Binder variants against an EthD domain-containing protein

The target is an EthD domain-containing protein from Pseudomonadota.

Target sequence: MLKLVAVWSAPKPEDREAFETAYANVHAPLARALPNLTSLETILVAEGLEGAEAGAYRFAIMTWPDKAALERDEQTPEWLALRADAGGMIERFGVTLVSSIGHDG

Starting binder sequence: SEEELEEVKEKMRENLDELIEELREIIGEDTPEEIVEEIKEGFIEQYGPYLIEIEDEEEMYEVLKIILKKLFKMFRSDPEEFLEFARGRR

This is the structural model for those sequences.
Amino acid sequence: MLKLVAVWSAPKPEDREAFETAYANVHAPLARALPNLTSLETILVAEGLEGAEAGAYRFAIMTWPDKAALERDEQTPEWLALRADAGGMIERFGVTLVSSIGHDG
Amino acid sequence: SEEELEEVKEKMRENLDELIEELREIIGEDTPEEIVEEIKEGFIEQYGPYLIEIEDEEEMYEVLKIILKKLFKMFRSDPEEFLEFARGRR
């Protein structure tokens, strides 16, 4: 299986409710609409390991059967909408988003 | 560029005017036009910079429709929560 792992930094505390609303009602549903996606896992970070500082605010793990399936999704308007929403959230909330592609291990 | 962004925003306005009428049933005919206009302008400001690369009009329309539909459904589900979201800090 091919996986994309997206890592979001934390918005300001006063913006977190709005971020969560946008994420749950717009961003995640856009990702779920990708026609070739096998699954989406979304994780809200609760704490750092062993009392350490958490390095991130949210993770998303998107899974495709193979890279060809991802490449087909990259050609869809659903993908463009998802990317545009990611950019809008980055700008609105002043956060970072880092995405990496890999395989299940 | 600044010129390309303004051109994209104008294309977005034209498409959004059409899409708002196409999706009127979702947003509700009783929604005040001030709210609809606020959603439209907020949409343009939030997404314009990230749609600048879409040159095909049909593709642009489909992308805008996908996003606007989600926003309208969000508004319909909880208008007060949506307005707090839409009027967030600047």

All structures and binding effects described here are inferred by computation, not observed in experiments.

Step 1. When tryptophan is modeled in place of Met74 in the binder's third helix, the complex is greatly stabilized. Methionine lies against target Thr21 and Asn25; tryptophan keeps these contacts and also reaches Ala22 and Val26, while binder Glu81 gains a hydrogen bond to target Asn25. The broad indole ring probably buries more of this helical surface than a slender methionine can. This variant becomes the incumbent, the best design so far and the base for further mutations.

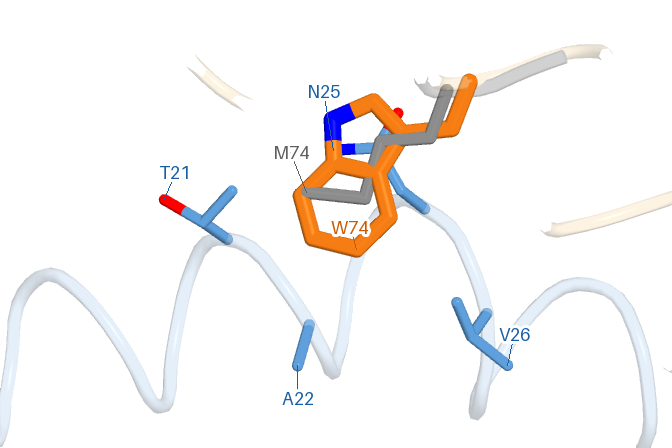
Tryptophan (orange) in place of binder Met74 (gray), with target Thr21, Ala22, Asn25 and Val26 in blue. Throughout, dashed lines are the polar contacts of just the one model drawn; the text goes by what most predictions agree on, which may be fewer bonds.

Step 2. With alanine in place of binder Tyr47 and serine in place of Glu81, predicted binding is far weaker than the incumbent's. Tyr47 had covered target Ala84 and Asp85 and hydrogen-bonded to the latter, while Glu81 had met target Thr21 and Asn25. The variant cannot be placed reliably on the target. Losing the tyrosine's ring and hydroxyl is a plausible cause, but the mutations are not separated.

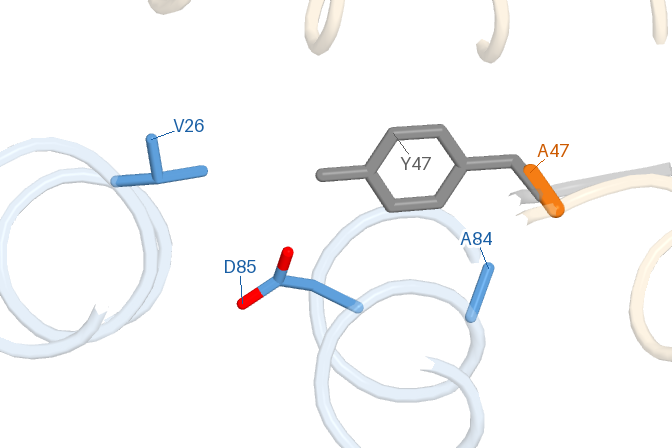
Alanine in place of binder Tyr47, with target Val26, Ala84 and Asp85.

Step 3. The binder takes leucine in place of Trp74 and lysine in place of Arg89; computed affinity falls steeply. Leucine touches target Thr21 and Asn25 but misses Ala22 and Val26, and lysine does not maintain the arginine's contact with target Arg92. Binder Phe85 also leaves target Ala18 and Phe93. Leucine's footprint resembles methionine's, suggesting that hydrophobicity alone is insufficient here, although the lysine may share the blame.

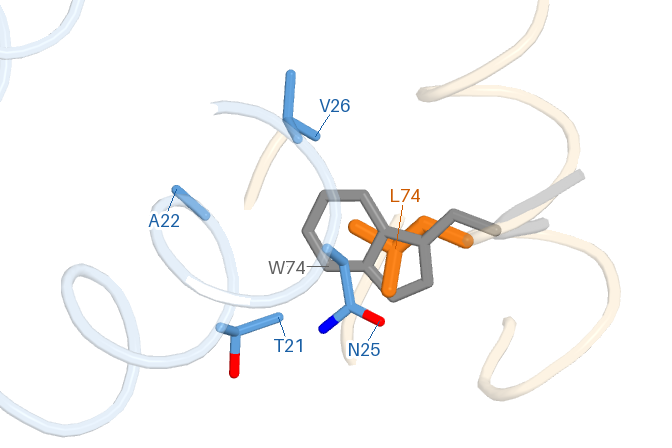
Leucine in place of binder Trp74, with target Thr21, Ala22, Asn25 and Val26.

Step 4. Glutamine in place of Tyr50 and phenylalanine in place of Leu51, both in the second helix, render the binder stickier toward the target in the model. Gln50 stays on target Ala84 and Gly87 but gives up the tyrosine's contact with Gly88 and its hydrogen bond to the Gly87 backbone. Phe51 only grazes Ala84, where leucine had packed. These thinner contacts do not explain the gain. Both mutations enter the incumbent.

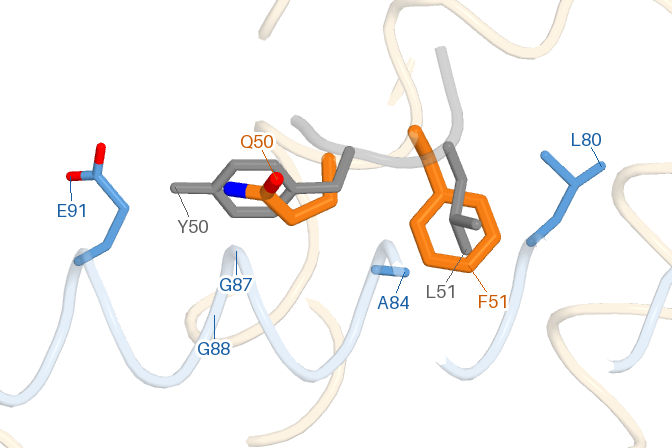
Glutamine and phenylalanine in place of binder Tyr50 and Leu51, with target Ala84, Gly87 and Gly88.

Step 5. When the binder is modeled with glutamate in place of Val63, aspartate in place of Glu81 and glutamate in place of Phe85, the complex is severely destabilized. No dependable pose emerges. Val63 had sat against target Pro77, Leu80 and Ala81, Glu81 against Thr21 and Asn25, and Phe85 against Ala18, Ala22 and Arg92. Burying carboxylates on largely nonpolar patches is probably costly, though no single mutation can be blamed.

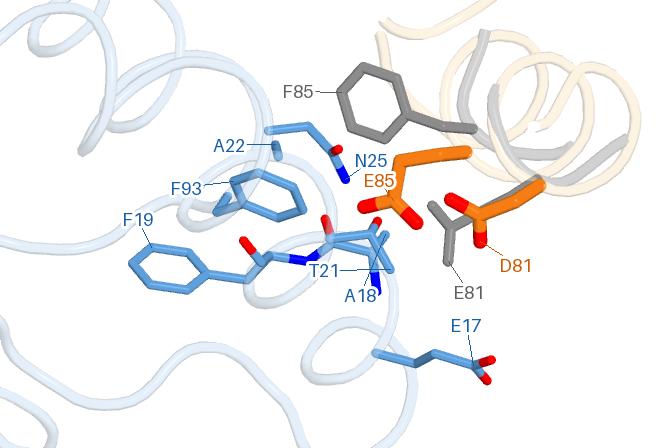
Glutamate and aspartate in place of binder Phe85 and Glu81, overlaid on the incumbent's pose, with target Ala18, Thr21, Ala22 and Asn25.

Step 6. Predicted binding with histidine in place of binder Gln50 and tryptophan in place of Ile66 is much weaker than the incumbent's. Gln50 had contacted target Ala84 and Gly87, and Ile66 had fitted against Pro77, Glu78 and Ala81. The new arrangement is too uncertain to assign contacts. Tryptophan may be too bulky for the isoleucine's site, but the histidine could also contribute.

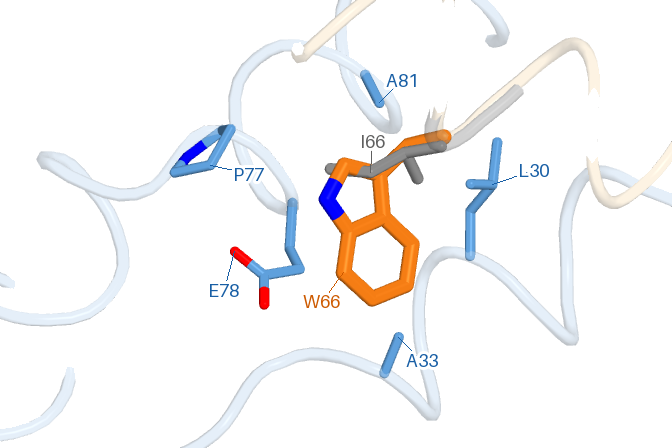
Tryptophan in place of binder Ile66, with target Leu30, Pro77, Glu78 and Ala81.

Step 7. The binder carries phenylalanine in place of Met60, glutamine in place of Trp74 and tyrosine in place of Phe85; expected affinity drops sharply. Met60 had no lasting target contact, whereas Trp74 and Phe85 both bore on the target helix around Ala22. Altering both aromatic residues plausibly undermines that patch, but without a trustworthy pose the cause remains open.

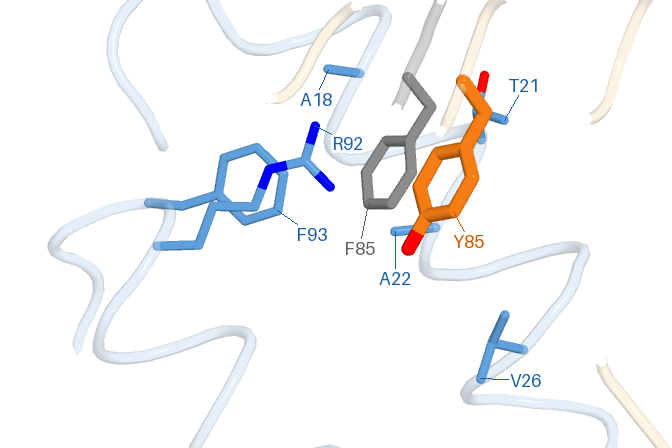
Tyrosine in place of binder Phe85, with target Ala18, Ala22, Arg92 and Phe93.

Step 8. Histidine in place of Trp74 and lysine in place of Arg89 are predicted to make the binder far less adherent. Lysine preserves the contact with target Arg92, but histidine retains only Asn25, leaving Thr21, Ala22 and Val26. Binder Glu81 also loses its hydrogen bond to target Asn25. The smaller, more polar ring is the likelier source of the loss.

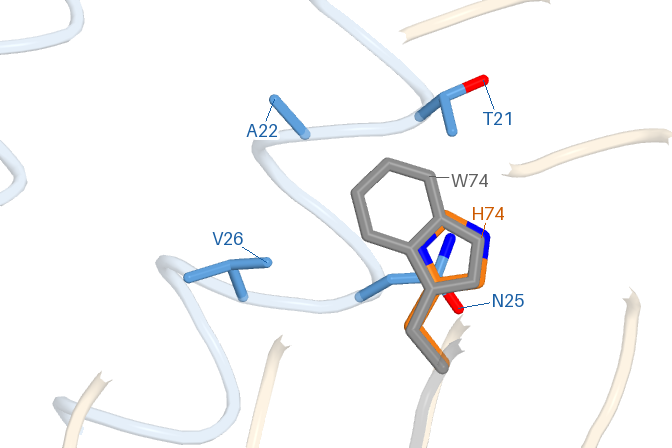
Histidine in place of binder Trp74, with target Thr21, Ala22, Asn25 and Val26.

Step 9. When glutamine alone is modeled in place of binder Trp74, the complex is strongly destabilized. Glutamine reaches target Asn25 but no longer Thr21, Ala22 or Val26, and binder Glu81 shifts its hydrogen bond from target Asn25 to Thr21. This step isolates position 74 and suggests that a flexible amide cannot substitute for the indole's wide nonpolar face.

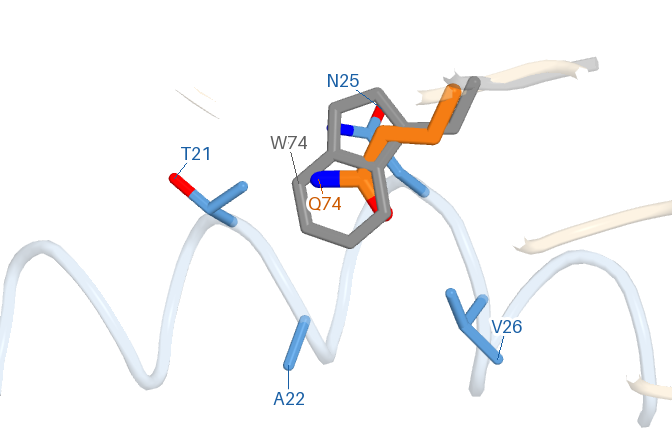
Glutamine in place of binder Trp74, with target Thr21, Ala22, Asn25 and Val26.

Step 10. With phenylalanine in place of binder Ile39, glutamate in place of Gln46 and glutamine in place of Trp74, computed binding is far below the incumbent's. Position 39 makes no steady target contact either way. Glu46 settles against target Arg92, which Gln46 only brushed, but Gln74 misses target Ala22 and Val26, and binder Phe85 leaves target Ala18 and Ala22. Given step 9, removing the tryptophan could account for the decline.

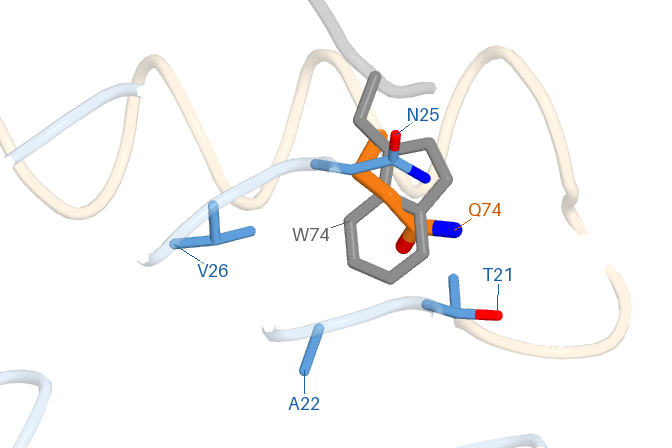
Glutamine in place of binder Trp74, shown with target Thr21, Ala22, Asn25 and Val26.

Step 11. The binder receives leucine in place of Lys70, histidine in place of Trp74 and aspartate in place of Phe85; predicted affinity roughly matches the incumbent's. Histidine again holds only target Asn25. However, Leu70 adds target Val26 to the lysine's contacts with Pro29 and Leu30, and Asp85 trades target Ala18 and Ala22 for Thr21 and a salt bridge with Arg92. Either gain may offset the missing indole. The incumbent is retained.

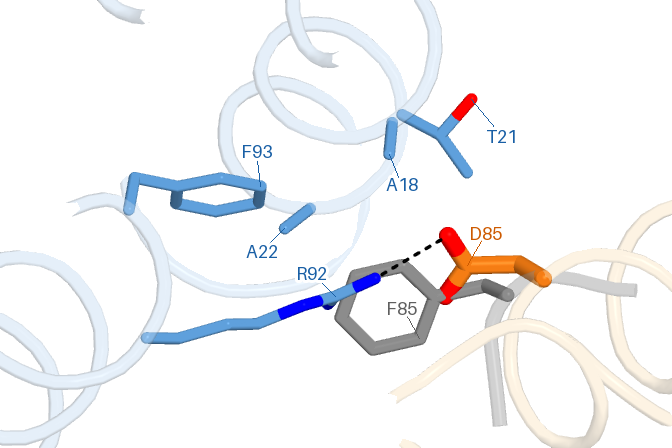
Aspartate in place of binder Phe85, with target Ala18, Thr21, Ala22 and Arg92.

Step 12. Methionine in place of Val63, tyrosine in place of Ile66 and tryptophan in place of Phe85 greatly loosen the binder's modeled hold. Met63 keeps target Leu80 but loses Pro77 and Ala81, and Tyr66 also leaves Ala81. Trp85 adds target Thr21 and a hydrogen bond to the Ala18 backbone. Poorer packing around Ala81, whose small side chain seems to suit compact branched partners, may outweigh those additions.

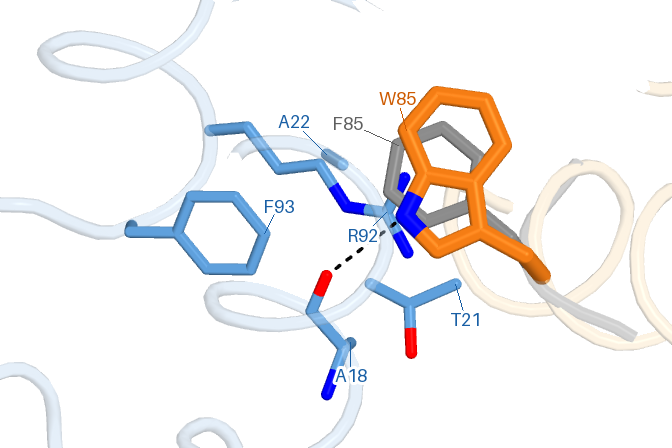
Tryptophan in place of binder Phe85, with target Ala18, Thr21, Ala22 and Arg92.

Step 13. When the binder is modeled with valine in place of Ile66, leucine in place of Phe85 and glutamate in place of Arg90, the complex is destabilized. Valine preserves the isoleucine's contacts, and position 90 has no persistent target partner before or after. Leu85 keeps target Ala18 and the backbone hydrogen bond to Arg92 and gains Thr21, but neither it nor binder Trp74 now covers target Ala22. Uncovering that alanine may explain the setback.

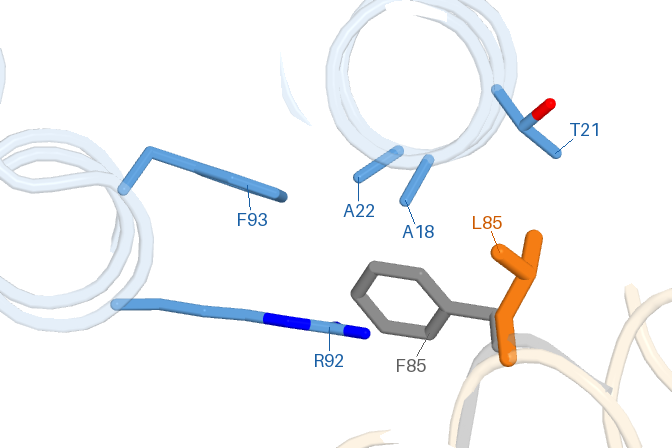
Leucine in place of binder Phe85, with target Ala18, Thr21, Ala22 and Arg92.

Step 14. Predicted binding with tyrosine in place of binder Ile66 is far weaker than the incumbent's. Tyrosine remains on target Pro77 and Glu78 and even hydrogen-bonds to Glu78, yet it loses Ala81. As this is the only mutation, close aliphatic packing appears to matter more here than an added polar bond, consistent with the aromatic replacements in steps 6 and 12.

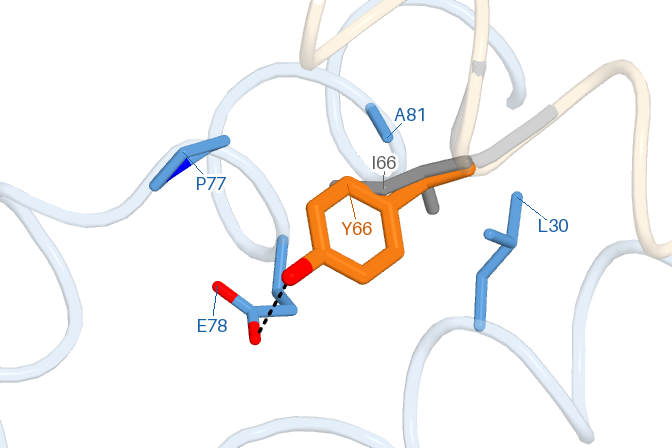
Tyrosine in place of binder Ile66, with target Leu30, Pro77, Glu78 and Ala81.

Step 15. The binder takes aspartate in place of Gln50, glutamine in place of Trp74 and tyrosine in place of Phe85; computed affinity decreases greatly. The model finds no convincing pose, so the fate of the former contacts around target Ala84, Asn25 and Arg92 is unknown. Gln74 is damaging by itself, and this result therefore says little about the aspartate or tyrosine.

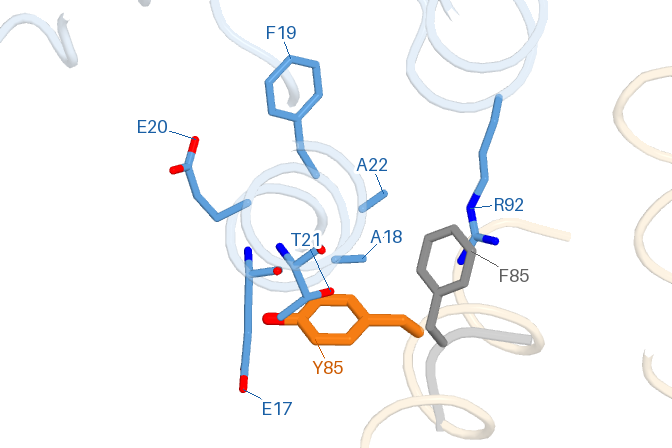
Tyrosine in place of binder Phe85, overlaid on the incumbent's pose, with target Ala18, Thr21, Ala22 and Arg92.

Step 16. Methionine in place of Glu59, tryptophan in place of Leu71 and alanine in place of Arg89 tighten the binder's predicted grip. Met59 adds target Pro77 to the existing Leu80 contact, Trp71 rests on target Val26 where leucine scarcely reached, and Ala89 removes a positive charge beside target Arg92. Binder Gln46 gains a hydrogen bond to Arg92, while binder Glu81 loses its bond to target Asn25. Better nonpolar coverage and reduced repulsion are both plausible contributors. All three mutations enter the incumbent.

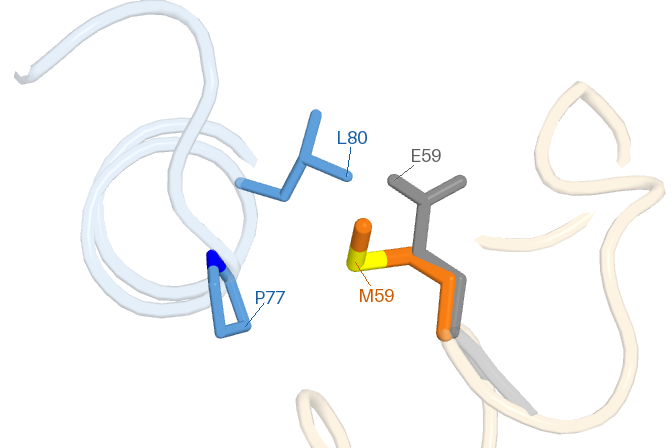
Methionine in place of binder Glu59, with target Pro77 and Leu80.

Step 17. When tyrosine is modeled in place of binder Lys70, the stability of the complex is essentially unaffected. The ring lies on target Pro29 and Leu30, as lysine does, but lacks its contact with Val26. Either a ring or the lysine's hydrocarbon stem appears adequate for this patch, and the incumbent stands.

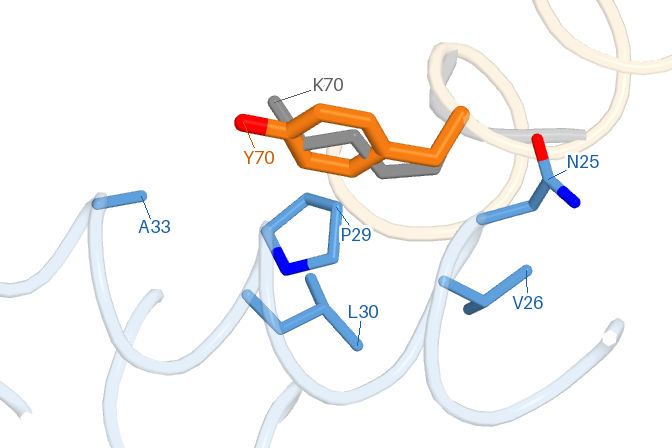
Tyrosine in place of binder Lys70, with target Val26, Pro29 and Leu30.

Step 18. Expected binding with lysine in place of binder Glu81 is about level with the incumbent's. Lysine keeps the contact with target Thr21 and forms a salt bridge with target Glu17. Competition from water may leave that ion pair with little net benefit. The mutation is not carried forward.

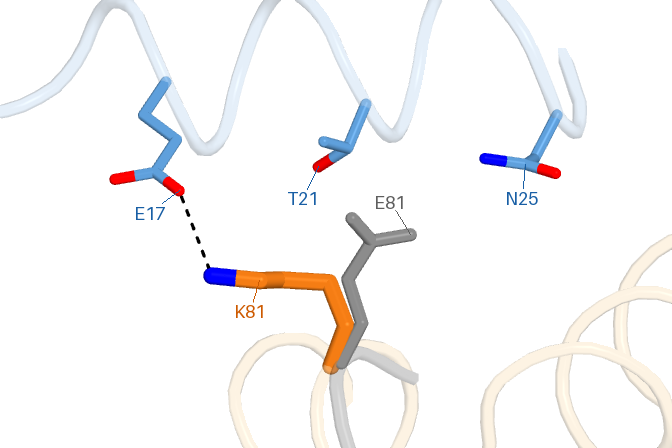
Lysine in place of binder Glu81, with target Glu17, Thr21 and Asn25.

The best design overall is the incumbent from step 16, which differs from the start by Gln50, Phe51, Met59, Trp71, Trp74 and Ala89. Its interface is modeled with confidence, and it is predicted to bind far better than the starting binder.

Final binder sequence: SEEELEEVKEKMRENLDELIEELREIIGEDTPEEIVEEIKEGFIEQYGPQFIEIEDEEMMYEVLKIILKKWFKWFRSDPEEFLEFARGAR

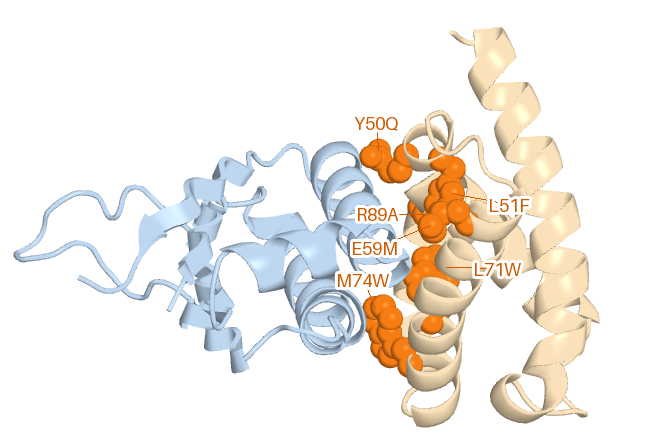
The final complex, with the target pale blue, the binder pale orange and the side chains that differ from the start as orange spheres.

The predictions favor broad nonpolar coverage of the target's helices. The clearest preference is for tryptophan at binder position 74, spanning target Thr21, Ala22, Asn25 and Val26. Smaller residues there fare much worse, except for histidine accompanied by Leu70 and Asp85. Around target Pro77 and Ala81, compact branched side chains are favored at binder position 66 and, less certainly, 63. Aromatic residues at 66 are best avoided, even when they add a hydrogen bond.

Evidence from combined mutations supports keeping binder Tyr47 against target Ala84 and Asp85, and binder Phe85 against target Ala22 and Arg92. The models also favor binder Gln50 with Phe51, and hydrophobic residues at 59 and 71 together with a small neutral residue at 89, which avoids a like charge beside target Arg92. Binder positions 70 and 81 are more permissive, accepting tyrosine and lysine respectively with little predicted change in binding.